# An antibody Fv against a plasmid stabilization protein

A tyrosine sits on a helix of the target, a plasmid stabilization protein from the Microgenomates group, between hydrophobic residues and a run of basic ones. Every structure and binding effect described here was computed, and none is an experimental finding.

Target (possibly a single domain): MNLELSEKARKCLKKLPRPIQKKAYKSFQLLLNNPRHPSLRSRKMSGTGFYEARIDYHNRFAFSIEGDTVLVLTLGMHDEGLGKK

Starting Fv: VH: QVQLLESGGKLVKPGGSLRLSCAASGFTFSRYAMIWIRQAPGKGLEWISYISGSGGTKIYADSLMGRFTISRDNAKNSLYLQMNSLRTEDTAVYYCARIFINNDDADDGISGLAHWGQGTLVTVSS VL: DIVMTQSPLSLPVTPGEPASISCRSSQSLVSDGTMDILEWYLQKPGQSPQLLIYLADIRFSGVPDRFSGSGSGTDFTLKISRVEAEDAGVYYCMQNLQYPRTFGGGTKVEIK

HC and LC denote the binder's heavy and light chains, each numbered sequentially; residues without either label belong to the target. Initially, that tyrosine, Tyr25, lay against HC CDR-H3 and LC CDR-L2. The HC also reached the strand from Asn2 to Leu5, while the LC formed salt bridges with Arg18 and Lys22. Each candidate was made from the best design so far, the parent sequence.

## The helix face and neighbouring strand

With HC F100N, LC I58W and LC R59H, the binder was predicted to bind far worse. HC Phe100 had covered Leu3, Gln29 and Leu32, LC Ile58 had lain along the helix from Lys22 to Gln29, and LC Arg59 had grazed Gln29. The candidate could not be placed reliably. Lost hydrophobic contact or crowding by tryptophan could each have contributed.

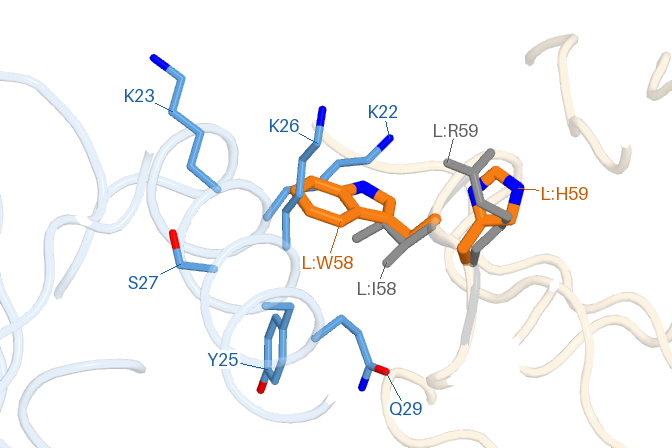
LC I58W and R59H are overlaid on the parent pose near Lys22, Tyr25, Lys26 and Gln29, with old side chains gray, new ones orange and target residues blue. The close-ups each come from a single predicted structure, whose polar contacts are dashed; the text follows the consensus of the predictions, so the two can differ.

When the binder acquired HC N102Y, the modelled complex was far less stable. HC Asn102 had rested against Glu4 and hydrogen-bonded to the Leu5 backbone. No dependable pose emerged with tyrosine, suggesting that a large ring could not replace a compact amide beside the strand.

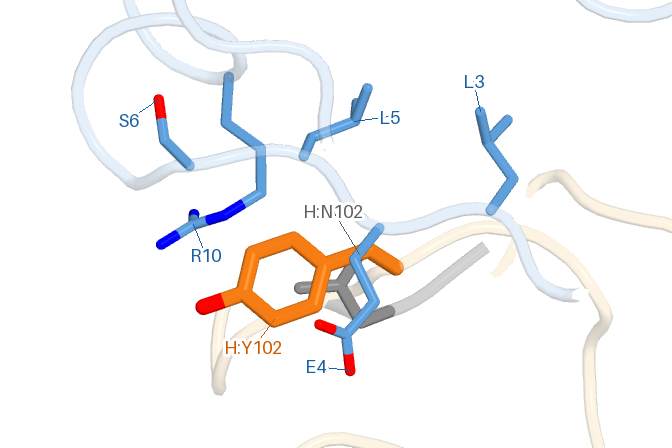
HC N102Y is overlaid on the parent pose beside Leu3, Glu4, Leu5 and Arg10.

## Around Arg18 and the CDR-H3 loop

After LC S31K, the binder was expected to hold the target more tightly than the parent sequence did. The serine's hydrogen bond to Arg18 gave way to a glancing contact, and HC Asn102 left Glu4, but HC Asp108 gained a salt bridge with Arg18. Since lysine and arginine repel, the benefit was probably indirect. This candidate became the parent sequence.

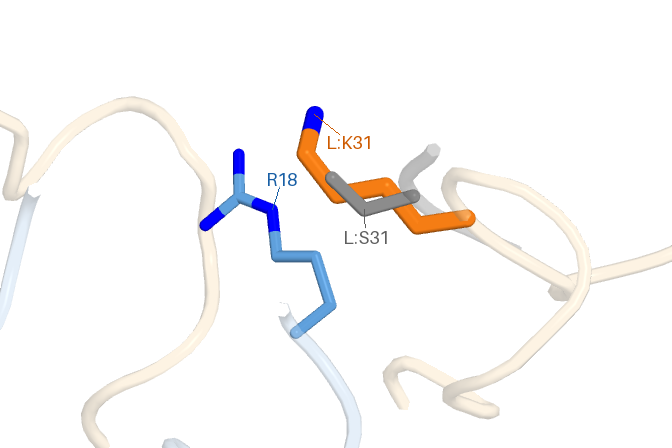
LC S31K is shown beside Arg18.

Between the parent sequence and a candidate with HC Y32H, HC I110K and LC R59K, the better predicted binder was the parent, by far. HC Tyr32 had hydrogen-bonded to the Leu3 backbone, HC Ile110 had leaned on Tyr25, and LC Arg59 had been peripheral. No reliable complex was obtained. Histidine may have been too short, or lysine unwelcome near the basic helix.

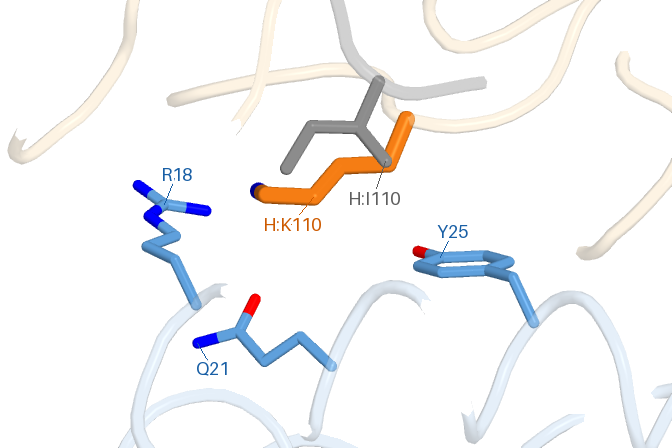
HC I110K is shown with Arg18, Gln21 and Tyr25.

With HC N102P, HC D105T and LC F60Y, predicted binding was far worse. HC Asn102 had bonded to the Leu5 backbone, HC Asp105 had paired with Lys14, and LC Phe60 had brushed Gln29. The new pose was uncertain, but proline offers no hydrogen-bond donor and threonine no charge, so neither could have reproduced the old polar interaction.

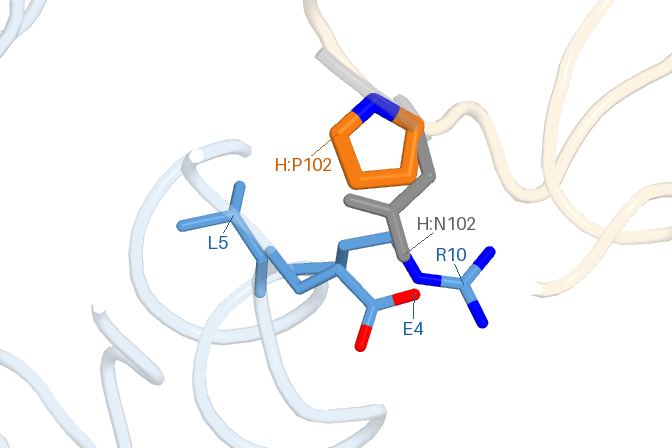
HC N102P is overlaid on the parent pose near Glu4, Leu5 and Arg10.

Once the binder carried HC D108L, LC M35G and LC F60A, the computed complex was less stable. HC Asp108 had paired with Arg18, and LC Met35 had lain against Arg18 and Lys22; neither replacement kept steady contact. LC Ala60 skimmed Gln29 as phenylalanine had. The HC gained contacts with Glu4 but lost others with Leu3 and Lys14. Stripping partners from the basic residues was a plausible cause.

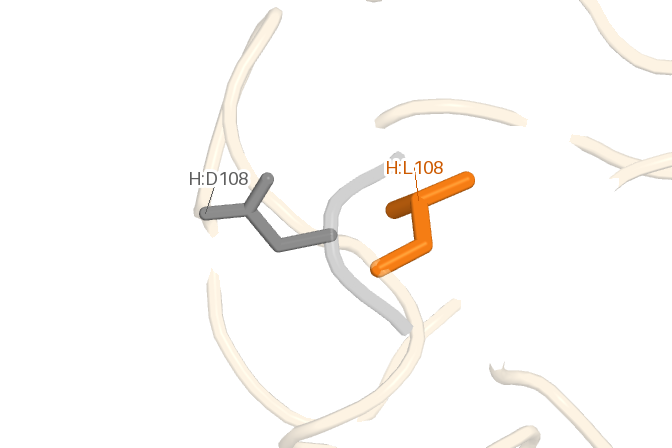
HC D108L is shown with the parent laid onto the new pose and no target residue close enough to draw.

## The rim and the surface beside Tyr25

After HC R98L, LC T34V and LC Y54P, the predicted hold was far looser than the parent's. HC Arg98 had only grazed Asn2, and LC Thr34 had touched Pro19. Framework LC Tyr54 had contacted Tyr25 and hydrogen-bonded to Gln29. No trustworthy pose remained. Losing that ring and hydroxyl seemed the harshest change, though it was not tested alone.

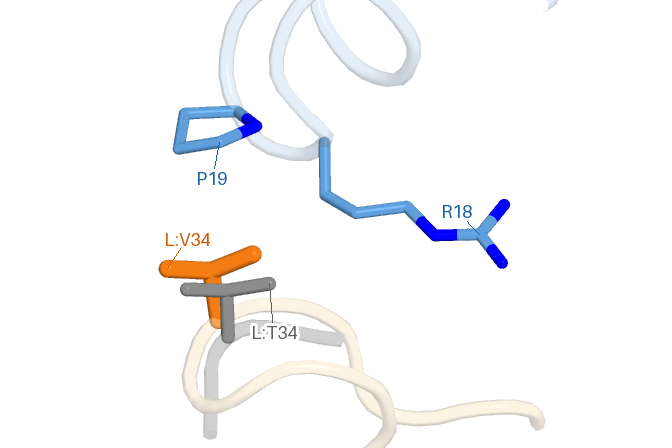
LC T34V is overlaid on the parent pose beside Arg18 and Pro19.

Of the parent sequence and the HC I101T candidate, neither was clearly the better predicted binder. Isoleucine had nestled against Leu3, Leu5 and Tyr25, whereas threonine met Phe50 in a different pose. The tie therefore said little about threonine at the original site, and the parent was retained.

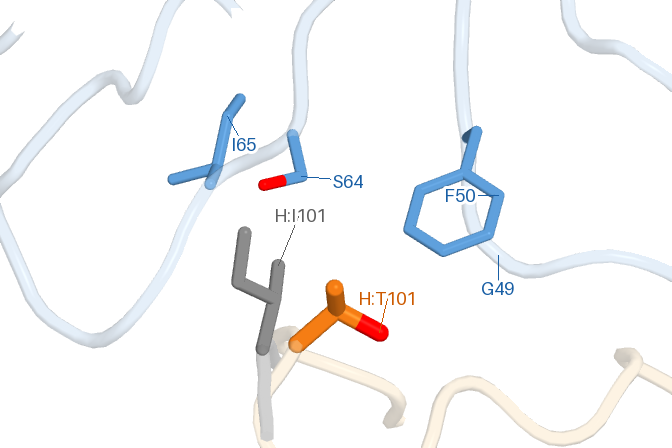
HC I101T is shown near Gly49, Phe50, Ser64 and Ile65, with the parent laid onto the new pose.

With HC D104E, HC D105N and LC D32H, the binder was expected to bind far worse. HC Asp104 had been marginal at Arg10, but HC Asp105 and LC Asp32 had formed salt bridges with Lys14 and Arg18. The candidate had no well-defined pose, possibly because it removed acids facing a positive surface.

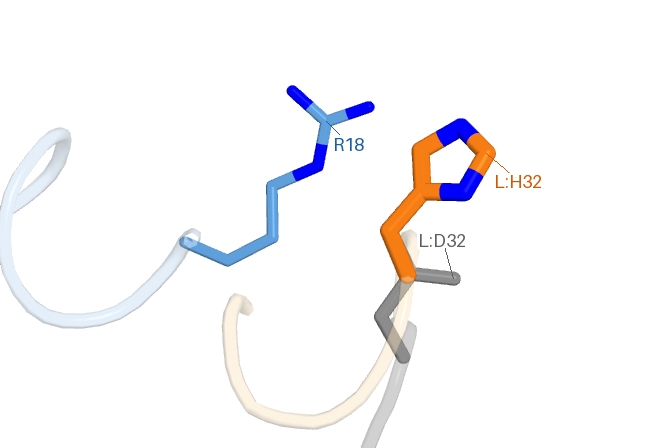
LC D32H is shown beside Arg18.

When the binder acquired HC F100L, HC I101V and HC I110F, the modelled complex was far less stable. The original residues had together covered Leu3, Leu5, Tyr25, Gln29 and Leu32. All the replacements were hydrophobic, yet no convincing pose resulted, suggesting that shape mattered here too.

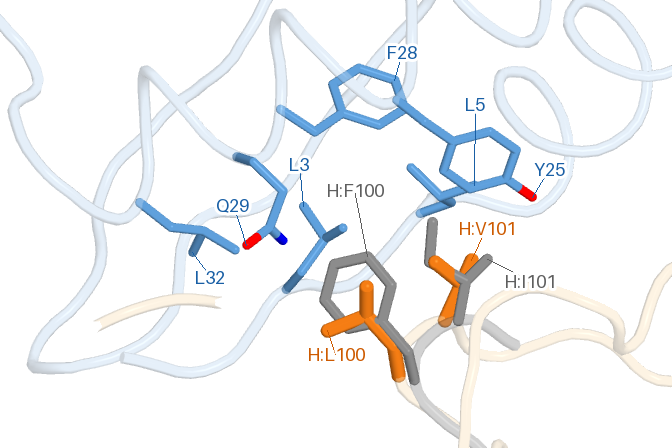
HC I101V and F100L are shown with Leu3, Leu5, Tyr25, Phe28, Gln29 and Leu32.

After HC R31V, HC I101T and HC S111D, the binder was predicted to hold on more tightly than the parent did. HC Val31 gave up arginine's salt bridge with Glu4. HC Thr101 lost isoleucine's contact with Leu5, but kept Leu3 and Tyr25 and hydrogen-bonded to the latter. HC Asp111 also bonded to Tyr25, where serine had made no lasting contact, and HC Phe100 now reached the ring. Satisfying both the polar and aromatic parts of the tyrosine may explain the gain, although threonine alone had not helped. All three changes were carried forward.

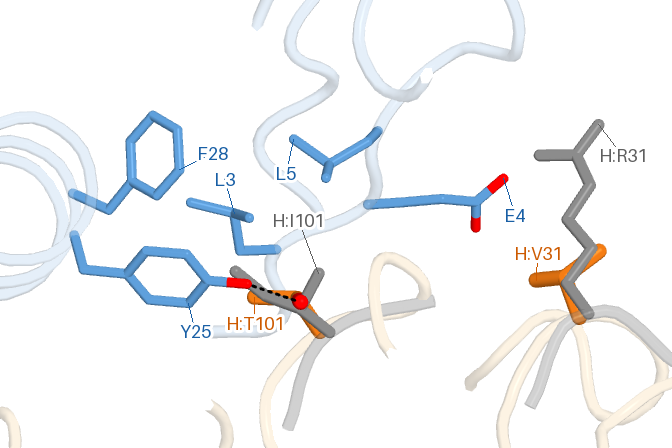
HC I101T and R31V are shown with Leu3, Glu4, Leu5, Tyr25 and Phe28.

Between the parent sequence and the HC I99L candidate, the better predicted binder was the candidate. Neither side chain touched the target consistently, so contacts did not explain the result; an effect on CDR-H3 shape was possible. The change was kept.

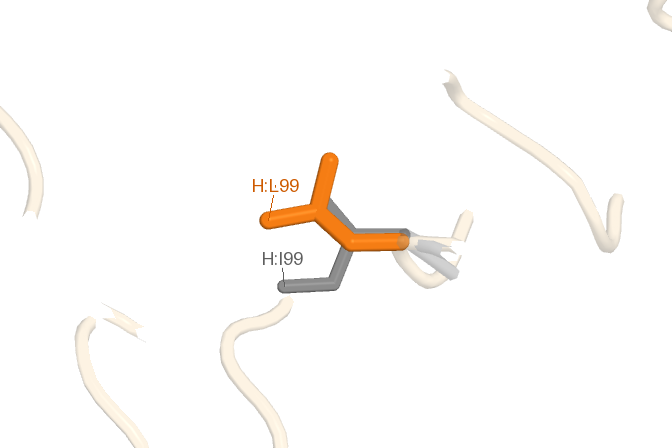
HC I99L is shown with no target residue close enough to draw.

With HC T101K, predicted binding was far worse. Lysine still touched Leu3 and Tyr25 but lacked threonine's hydrogen bond, and HC Phe100 lost Phe28 and Gln29. New contacts with Lys14 and Asn33 did not compensate. Isoleucine had also lacked that bond, so lysine's length and charge were the likelier problem.

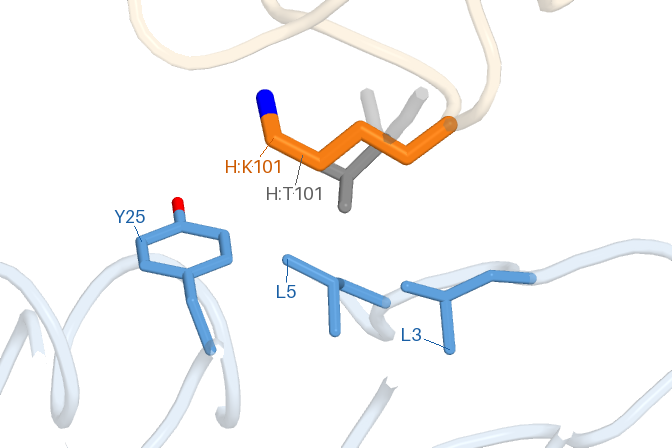
HC T101K is shown with Leu3, Leu5 and Tyr25.

## Along the helix from Arg18 to Leu32

Once the binder carried HC R98S, HC I110L and LC M35W, the computed complex was far less stable. HC Ser98 lost arginine's hydrogen bond to Asn2, HC Leu110 stayed against Tyr25, and LC Trp35 added Gln21 to methionine's contacts with Arg18 and Lys22. Other contacts formed along the strand, but the HC Phe100 ring left Leu3 and Phe28, which may have outweighed them.

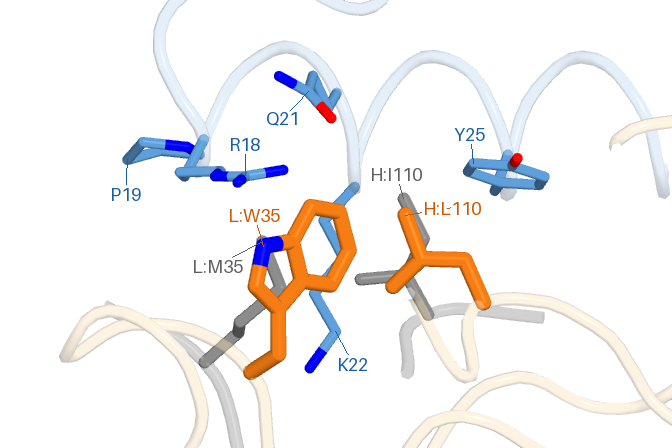
LC M35W and HC I110L are shown with Arg18, Gln21, Lys22 and Tyr25.

After HC F100T, LC Y54W and LC S61T, the expected hold was far looser than the parent's. HC Thr100 kept none of phenylalanine's contacts with Leu3, Tyr25, Phe28, Gln29 and Leu32. LC Trp54 stayed against the helix but lost its hydrogen bond to Gln29, while LC Thr61 added one. HC Thr101 and HC Asp111 both lost their bonds to Tyr25, suggesting that the central contacts depended on one another.

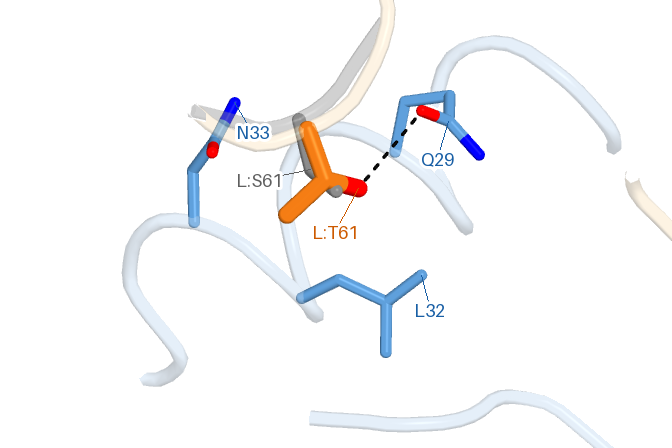
LC S61T is shown with Gln29, Leu32 and Asn33.

## What the target wants from a binder

The best design combined LC S31K with HC R31V, I99L, I101T and S111D. It was predicted to bind far better than the starting Fv, with a confidently modelled interface.

Final Fv: VH: QVQLLESGGKLVKPGGSLRLSCAASGFTFSVYAMIWIRQAPGKGLEWISYISGSGGTKIYADSLMGRFTISRDNAKNSLYLQMNSLRTEDTAVYYCARLFTNNDDADDGIDGLAHWGQGTLVTVSS VL: DIVMTQSPLSLPVTPGEPASISCRSSQSLVKDGTMDILEWYLQKPGQSPQLLIYLADIRFSGVPDRFSGSGSGTDFTLKISRVEAEDAGVYYCMQNLQYPRTFGGGTKVEIK

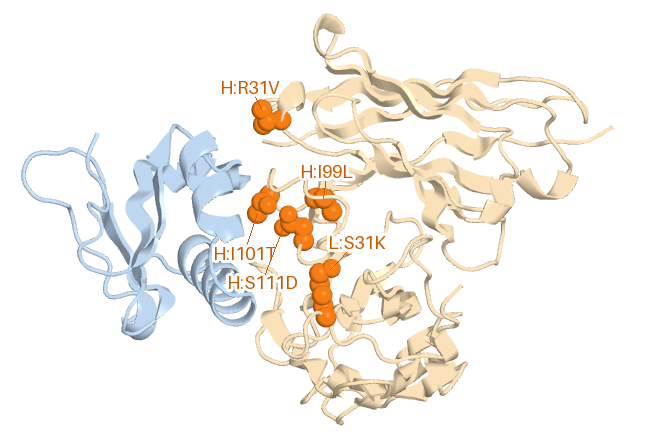
The final complex is shown with the target pale blue, the binder pale orange and side chains that differ from the start as orange spheres.

The predictions favored a hydrophobic centre with polar partners for Tyr25. HC Phe100 spanned the surface from Leu3 to Leu32, while HC Ile110, LC Tyr54 and LC Ile58 lay against the tyrosine and HC Thr101 and HC Asp111 hydrogen-bonded to it. The strand suited side chains able to bond to its backbone, HC Tyr32 and HC Asn102. The basic residues suited acids: HC Asp105 for Lys14, HC Asp108 and LC Asp32 for Arg18, and LC Asp57 for Lys22.

Tyrosine at HC 102 and lysine at HC 101 were each strongly disfavored on their own. The predictions also argued against shrinking HC Phe100, replacing LC Tyr54 or removing the salt-bridging acids, although that evidence came only from combined changes.